Stepwise substitutions in a nanobody directed at the bacterial CRISPR protein Csm2

The surface covered here lies on Csm2, a small helical subunit of a bacterial CRISPR interference complex. It is built mainly from helices, with a short loop at one edge. Much of it is polar, with several glutamates, while a greasier patch of alanine and tyrosine sits beside an arginine. The binder is a nanobody that meets this surface with its three CDR loops and one framework tryptophan. Every structure and every binding outcome described here is computational, a prediction and not a laboratory measurement. Residues are numbered sequentially along each chain as shown.

Target sequence (Csm2): MALPNAQTIKEIIKGDTKKLVQEAERMGEHFRNLKAKRKELTTSQIRNVFGSVKKMEMKGFDANELRLLKPKLAYAAYRPGAKDGTRDLRTVLSTAIDCVEEDKEKFENFCNFFEAILAYHRAAGGK
Starting nanobody sequence: QVQLQESGGGLVQAGGSLRLSCAASGSNENPRMTTWYRQAPGKQREWVATMTRNGIRHYASSVEGRFTLSRDNAKNTVYLQMNSLKPEDTAVYYCNLFEGLEFYWGQGTQVTVSS

Structure prediction before any mutation:
Amino acid sequence: MALPNAQTIKEIIKGDTKKLVQEAERMGEHFRNLKAKRKELTTSQIRNVFGSVKKMEMKGFDANELRLLKPKLAYAAYRPGAKDGTRDLRTVLSTAIDCVEEDKEKFENFCNFFEAILAYHRAAGGK
Amino acid sequence: QVQLQESGGGLVQAGGSLRLSCAASGSNENPRMTTWYRQAPGKQREWVATMTRNGIRHYASSVEGRFTLSRDNAKNTVYLQMNSLKPEDTAVYYCNLFEGLEFYWGQGTQVTVSS
Repeated sequence: MALPNAQTIKEIIKGDTKKLVQEAERMGEHFRNLKAKRKELTTSQIRNVFGSVKKMEMKGFDANELRLLKPKLAYAAYRPGAKDGTRDLRTVLSTAIDCVEEDKEKFENFCNFFEAILAYHRAAGGK
Repeated sequence: QVQLQESGGGLVQAGGSLRLSCAASGSNENPRMTTWYRQAPGKQREWVATMTRNGIRHYASSVEGRFTLSRDNAKNTVYLQMNSLKPEDTAVYYCNLFEGLEFYWGQGTQVTVSS
């Protein structure tokens, strides 16, 4: 299965809730297929990034803080022992962060997308 | 564990109106997303509309302008007001809640639009 392309991610961040759910479900299935190859995402690998996003949801959006999640994602994705699932998640989320720019409503769409990806990952048997 | 109950389905003539309700029980008072889907006999389940916690209301093109989402927070209920109903709107309508990294489904409510 292919990851969502940049145009699809842009539409999701702009507010396309149908594509948001569809693509998050496809990503959950993708991670399940990686699990069969022992290359699956584990949420511990991205816990700090997820925590930072949740903190921004509660305390308020800051575009600079959001952009700083990109190097945290890269660190998680490219350190020794990181699996393909973490790299794939980084690819999608890094593109999604770029689409948010300075827009609080787009940030809220990003949060919904990130949470939906994790929900479908969990539903597909991921940790 | 969130349970939810759809209601408001029934038989109505073309051009008529119905209001569907999706009532959540328990402590899940403002879910991240509430989505209506529908499924006609022999067809795949179809996305109809989504309401997000932050106020987005997004509709399938086939229902936009005719269907309206609203919420009563005191009752933990989302409504789908369906106006100008057509025979092609005939389906079982399902409510789906997304909260706490989980998706919850109702049992569905039948809507039948006669010509």

In the starting model, binder Arg32 in CDR1 forms salt bridges with target Glu57 and Glu115 and a hydrogen bond with Asn112, although target Lys54, of like charge, is close by. CDR2 supplies Asn54, which hydrogen-bonds to Glu108, and His58, which contacts Asp16 and hydrogen-bonds to Thr17; Thr50 also rests on Thr17. In CDR3, Phe98, Leu101 and Phe103 cover the patch around Ala116, Ala119 and Tyr120, and Glu102 forms a salt bridge with Arg122. Met33 touches Leu20, and framework Trp47 touches Lys18.

Step 1 combines Arg32 to Asn, Asn54 to Asp, His58 to Leu and Phe103 to Tyr. The set is strongly disfavored by the calculation, and the parent sequence is unchanged. The nanobody settles in a different pose. Asn32 has lost both salt bridges and makes only slight contact with Lys54. Asp54 hydrogen-bonds to Asn112 but lies near Glu57 and Glu108, Leu58 moves onto Val21, Ala116 and Tyr120, and Tyr103 rests on Arg122. Charge is a likely contributor: the binder loses a positive group and gains a negative one beside target glutamates.

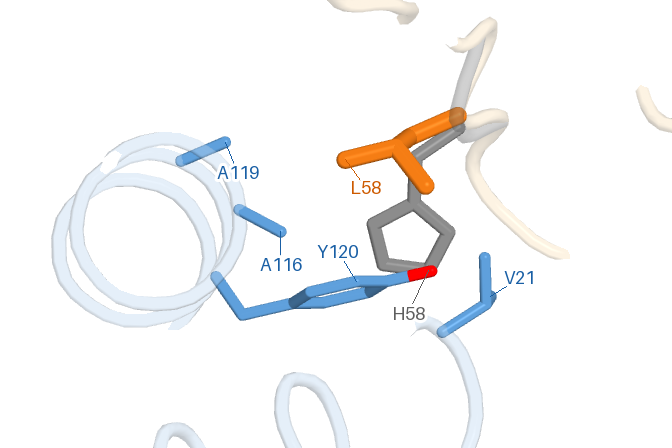
His58 to Leu, with the old side chain in gray, the new one in orange and target residues Val21, Ala116, Ala119 and Tyr120 in blue; the old binder is laid onto the new pose. Only one of the repeated predictions is pictured each time, with dashes for its possible hydrogen bonds; the description keeps to bonds found in a majority of the models.

Step 2 tests His58 to Phe with Phe103 to Tyr. This pair is predicted to be severely damaging, so the parent sequence stays. The model offers no trustworthy placement for the variant, and its new contacts cannot be read. What is at stake at position 58 is the polar contact with Thr17 and the packing against Asp16. Phenylalanine has no polar side-chain group to replace those hydrogen bonds, which may explain part of the loss.

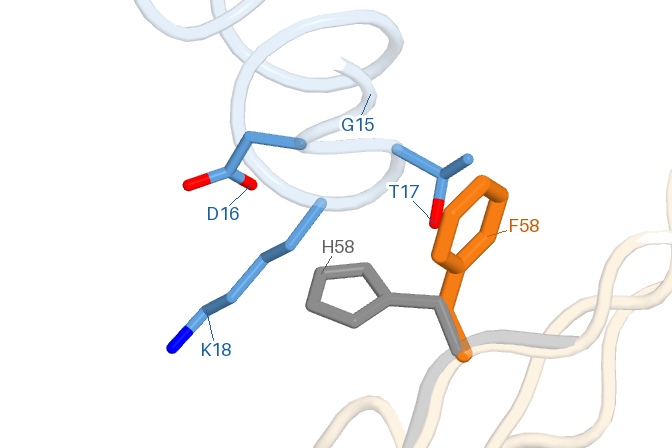
His58 to Phe beside target residues Gly15, Asp16, Thr17 and Lys18, with the variant laid onto the earlier design's pose.

Step 3 brings together Arg32 to Gly, Asn54 to Asp, Leu101 to Asn and Phe103 to Trp. The predicted effect is strongly negative, and the parent sequence is retained. Again no reliable pose emerges. In the parent, Arg32 pairs with Glu57 and Glu115, while Leu101 lies against Glu115 and Ala119. Glycine has no side chain with which to pair with the glutamates, a plausible reason for some of the damage, though four changes made together cannot be separated.

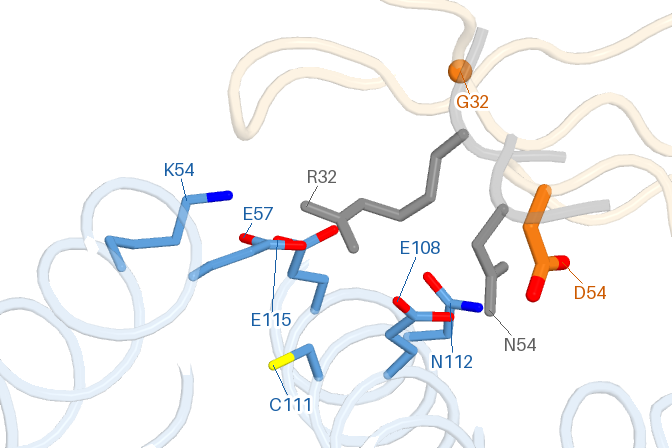
Arg32 to Gly and Asn54 to Asp, with target residues Lys54, Glu57, Glu108, Cys111, Asn112 and Glu115.

Step 4 introduces Arg32 to Leu, Gly100 to Gln, Leu101 to Tyr and Phe103 to Met. Binding is predicted to diminish greatly, and the parent sequence carries on. The variant's position on the target is too uncertain to interpret. Gly100 had only a marginal contact with Arg122, whereas Arg32 held two salt bridges. Leucine is uncharged and cannot form them, which probably matters here.

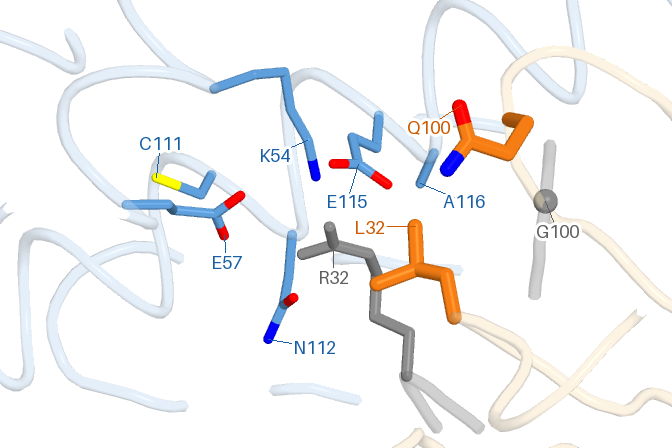
Arg32 to Leu and Gly100 to Gln, with target residues Lys54, Glu57, Cys111, Asn112, Glu115 and Ala116.

Step 5 changes three residues in CDR2: Thr52 to Ser, Arg53 to Asn and Ile56 to Asn. The combination is favored by the calculation, by a clear margin, and becomes the new parent sequence. Arg53 had no steady contact, while Asn53 hydrogen-bonds to Asn112. Ile56 only grazed Thr17, Glu105 and Asn109; Asn56 sits against Gly15 and hydrogen-bonds to Asn109. Ser52 behaves much as Thr52 did. Nearby, the backbones of Thr50 and His58 each gain a hydrogen bond to Thr17. Polar side chains probably suit this polar stretch of the target better.

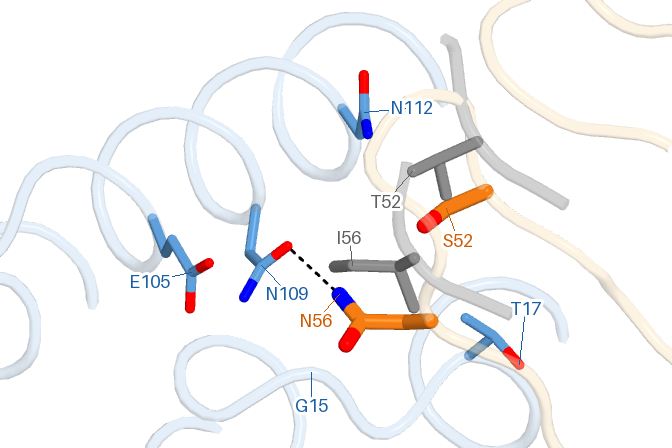
Ile56 to Asn and Thr52 to Ser, with target residues Gly15, Thr17, Glu105, Asn109 and Asn112.

Step 6 pairs Ser52 to Asp with Asn54 to Gly. It is predicted to be highly damaging, and the step 5 sequence remains the parent. No dependable pose is found. Ser52 makes only slight contacts, but Asn54 in the parent hydrogen-bonds to both Glu108 and Asn109. Glycine removes the side chain responsible, the simplest explanation on offer, although the aspartate may also contribute.

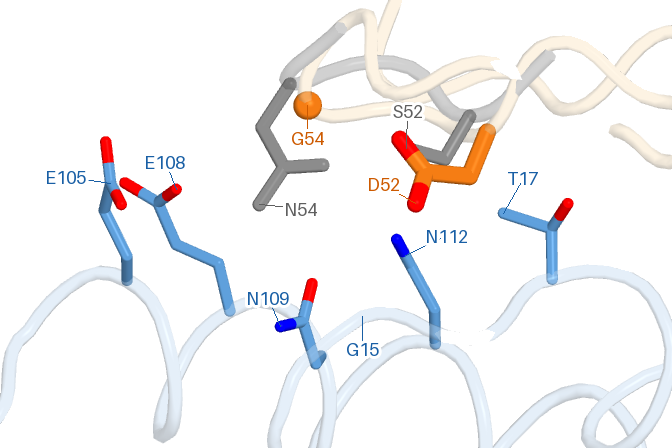
Asn54 to Gly and Ser52 to Asp, with target residues Gly15, Thr17, Glu105, Glu108, Asn109 and Asn112; the variant is laid onto the earlier design's pose.

Step 7 joins Arg32 to Lys and Phe103 to Leu. Together they are predicted to boost binding plainly, and both pass into the parent sequence. Lys32 keeps the salt bridges with Glu57 and Glu115 and touches Asn112, though the hydrogen bond to Asn112 is gone. Leu103 stays on Tyr120 and exchanges Ala119 for Ala123. Met33 reaches Thr17 and Asn112, and Leu101 gains Phe50. Keeping the positive charge at position 32 fits the result, but the two substitutions are not tested apart.

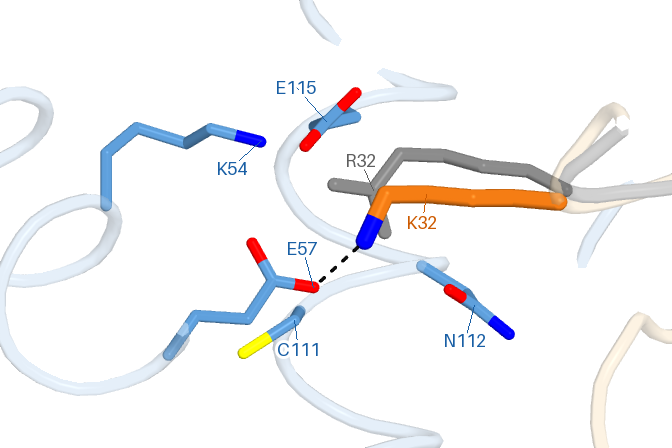
Arg32 to Lys, with target residues Lys54, Glu57, Cys111, Asn112 and Glu115.

Step 8 applies Lys32 to Ser, Thr35 to Trp, Glu102 to Trp and Leu103 to Phe. The calculation disfavors this set heavily, leaving the parent sequence as it was. The pose shifts. Ser32 has no steady contact, Trp35 lies on Phe50, Leu118 and Ala119, Trp102 reaches Arg47, and Phe103 contacts Thr43, Arg47, Phe50 and Arg122. These new aromatic contacts do not rescue the design, perhaps because the charged pairings of Lys32 and Glu102 are both lost.

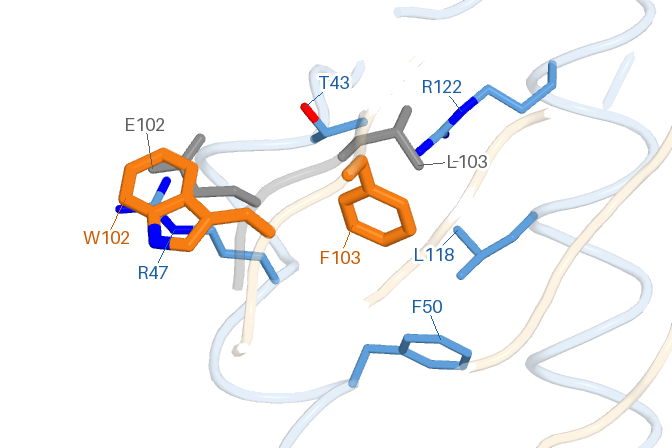
Leu103 to Phe and Glu102 to Trp, with target residues Thr43, Arg47, Phe50, Leu118 and Arg122; the old binder is laid onto the new pose.

Step 9 consists of Asn96 to Met and Leu101 to Arg. The predicted effect is negative, though less severe than in step 8, and the parent sequence holds. Met96 grazes Tyr120 just as Asn96 did. Arg101 keeps Leu118 but gives up Phe50 and Glu115, and it comes close to Arg122. That meeting of like charges may be unfavorable. Gains elsewhere, including a Gly100 backbone hydrogen bond to Glu115, do not compensate.

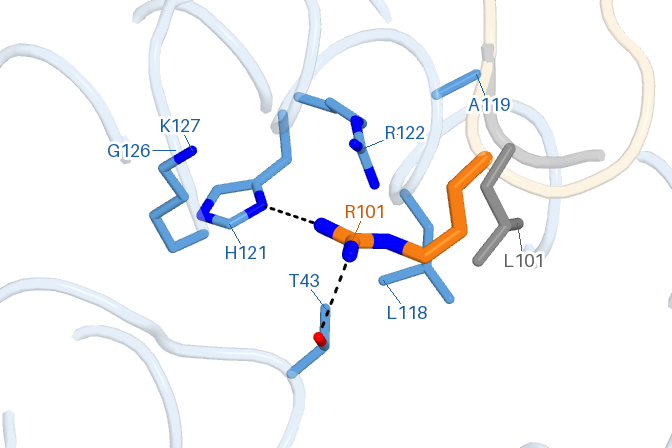
Leu101 to Arg, with target residues Thr43, Leu118, Ala119, His121, Arg122, Gly126 and Lys127.

Step 10 makes Thr35 to Ile, Asn53 to His, Phe98 to Ile and Leu101 to Ile. This group too is predicted to be damaging, to a plain degree, and is not carried forward. Yet many contacts survive: His53 keeps the hydrogen bond to Asn112, Ile98 still covers Ala116 and Ala119, and Ile101 still touches Phe50 and Leu118. Ile35 even gains Val21. The His58 backbone does lose its hydrogen bond to Thr17, but the contacts do not clearly account for the result.

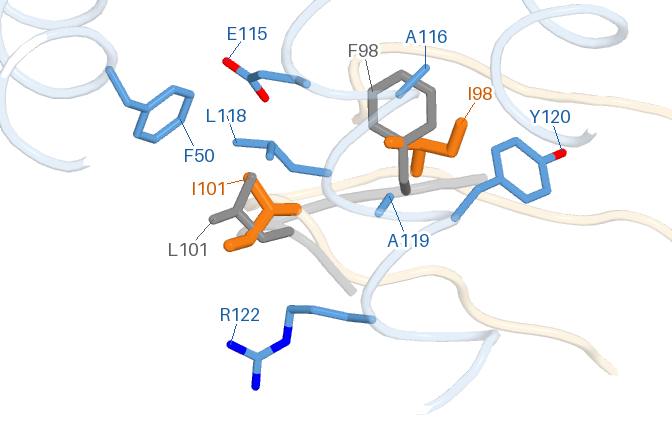
Leu101 to Ile and Phe98 to Ile, with target residues Phe50, Glu115, Ala116, Leu118, Ala119, Tyr120 and Arg122.

Step 11 includes Thr50 to Asp, Ser52 to Arg, Gly100 to Lys and Leu101 to Phe. A large loss of binding is predicted, and the parent sequence is kept. No pose can be relied on. The parent's Thr50 rests on Thr17 and hydrogen-bonds to it through its backbone, and Leu101 contacts Phe50, Glu115 and Leu118. Which of the four changes disturbs the interface cannot be told.

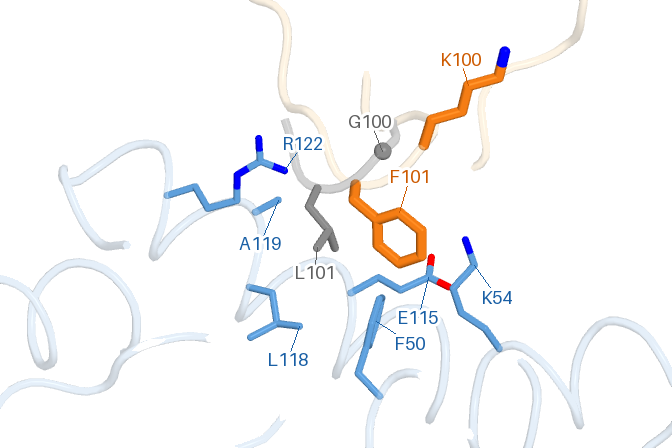
Leu101 to Phe and Gly100 to Lys, with target residues Phe50, Lys54, Glu115, Leu118, Ala119 and Arg122.

Step 12 substitutes Thr50 to Pro, Arg57 to Met, Asn96 to Trp and Leu101 to Ser. The outcome is strongly disfavored by the calculation, and the parent sequence does not change. The variant has no well-defined placement. Arg57 and Asn96 were marginal, but Leu101 was a real contact. Serine is small and polar, a poor substitute beside Phe50 and Leu118, which may be part of the answer.

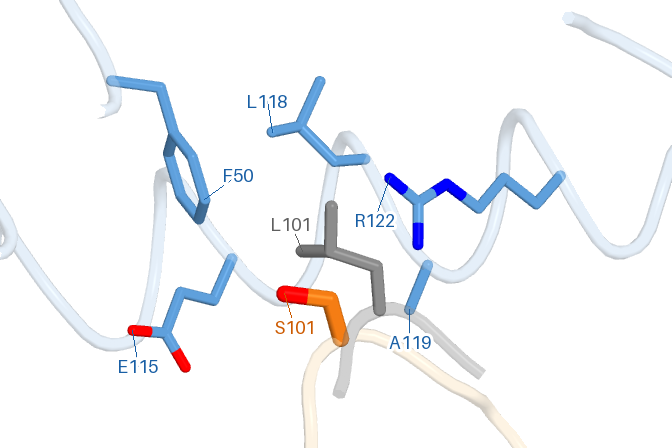
Leu101 to Ser, with target residues Phe50, Glu115, Leu118, Ala119 and Arg122.

Step 13 couples Thr50 to Lys with Asn56 to Phe. It is predicted to be very damaging, and the parent sequence persists. Once more the calculation cannot place the binder with confidence. Asn56 had been touching Gly15 and hydrogen-bonding to Asn109. The phenylalanine side chain cannot make that hydrogen bond, a likely cost, while the share due to Lys50 is unknown.

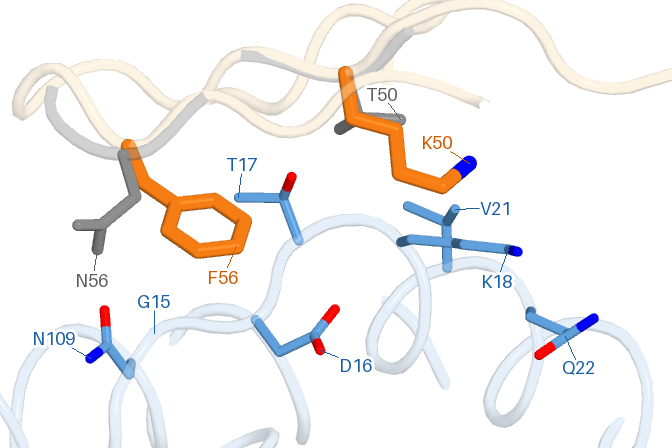
Asn56 to Phe and Thr50 to Lys, with target residues Gly15, Asp16, Thr17, Lys18, Val21, Gln22 and Asn109; the variant is laid onto the earlier design's pose.

Step 14 gathers Arg57 to Ser, His58 to Ser, Phe98 to Leu and Glu99 to Ile. These are predicted to be advantageous as a group, by a clear margin, and all four enter the parent sequence. Ser58 leaves Asp16 but keeps its hydrogen bonds to Thr17, adds one to the backbone of Lys18 and rests on Lys18. Leu98 retains only Ala116, Ser57 remains marginal, and residue 99 makes no steady contact before or after. Asn56 gains a hydrogen bond to Glu105. Serine is small yet still polar, which may suit this edge of the target.

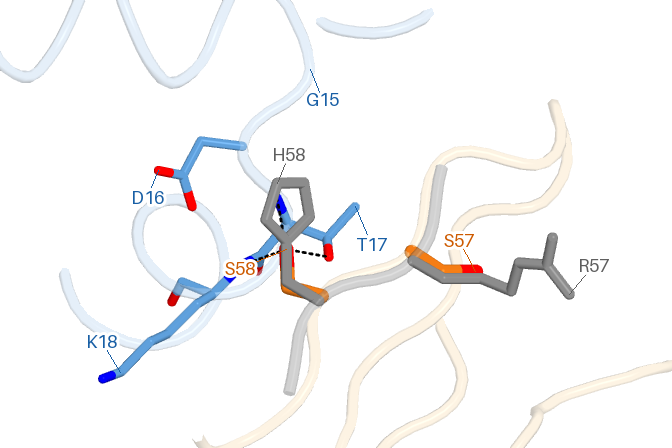
His58 to Ser and Arg57 to Ser, with target residues Gly15, Asp16, Thr17 and Lys18.

Step 15 tries Ser52 to Asp, Leu101 to Arg and Glu102 to Arg. The set is predicted to be tolerated, with binding about level, so the parent sequence stands. Asp52 settles on Thr17, and Arg101 keeps Phe50, Glu115 and Leu118. Arg102 replaces a salt bridge with a like-charged contact to Arg122, and Asn54 and Asn56 lose their hydrogen bonds to Glu108 and Glu105. The contacts alone would suggest a loss; they do not explain the even result.

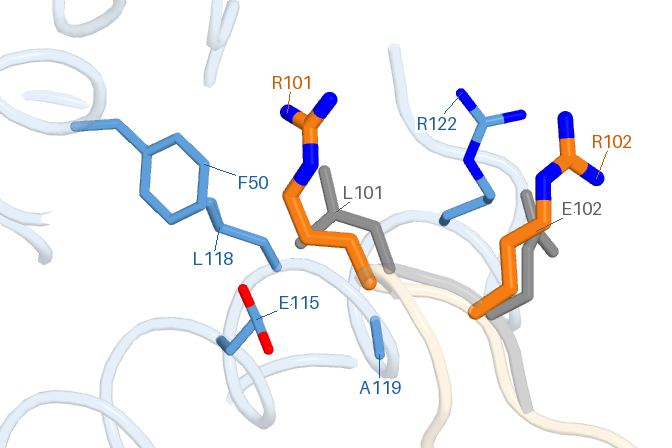
Leu101 to Arg and Glu102 to Arg, with target residues Phe50, Glu115, Leu118, Ala119 and Arg122.

The best design overall is therefore the sequence from step 14, which is predicted to bind far better than the starting nanobody.

Final nanobody sequence: QVQLQESGGGLVQAGGSLRLSCAASGSNENPKMTTWYRQAPGKQREWVATMSNNGNSSYASSVEGRFTLSRDNAKNTVYLQMNSLKPEDTAVYYCNLLIGLELYWGQGTQVTVSS

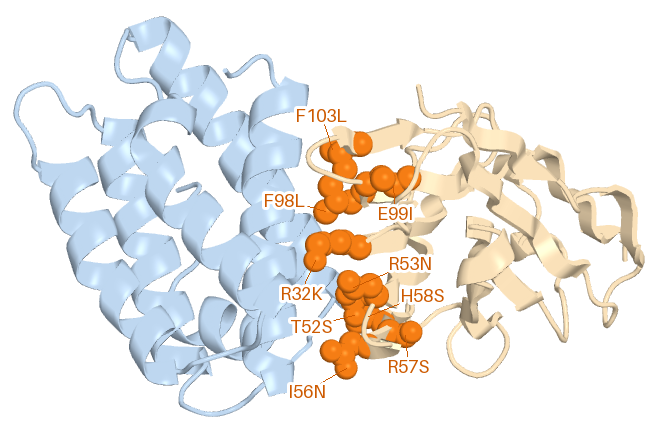
The whole final complex, with the target in pale blue, the binder in pale orange and the side chains that differ from the start as orange spheres.

Taken together, the predictions favor a binder that matches this surface region by region. Position 32 wants a positive side chain facing Glu57 and Glu115: arginine and lysine both serve, while every set that places Asn, Gly, Leu or Ser there fares far worse. In CDR2, small or polar residues look best. Asn53 and Asn56 reach Asn112 and Asn109, Asn54 reaches Glu108 and Asn109, and Ser58 serves Thr17 and Lys18. Leucine or phenylalanine at 58, phenylalanine at 56, and aspartate or glycine at 54 appear only in sets that lose heavily. Thr50 is best left alone, since Asp, Pro and Lys all occur in poor combinations.

In CDR3, the predictions favor leucine at 98, 101 and 103 against the patch formed by Phe50, Ala116, Leu118, Ala119 and Tyr120. The support is indirect, because the leucines at 98 and 103 arrive alongside other changes. Position 101 depends on context: arginine there belongs to a losing pair in one step and a neutral trio in another. Glu102 offers a sensible charge match for Arg122, yet its reversal is tolerated in that same trio, so it does not look indispensable. Above all, the predictions advise against giving up the positive charge at 32 or placing bulky, greasy side chains on the polar edge around Thr17 and Asn109.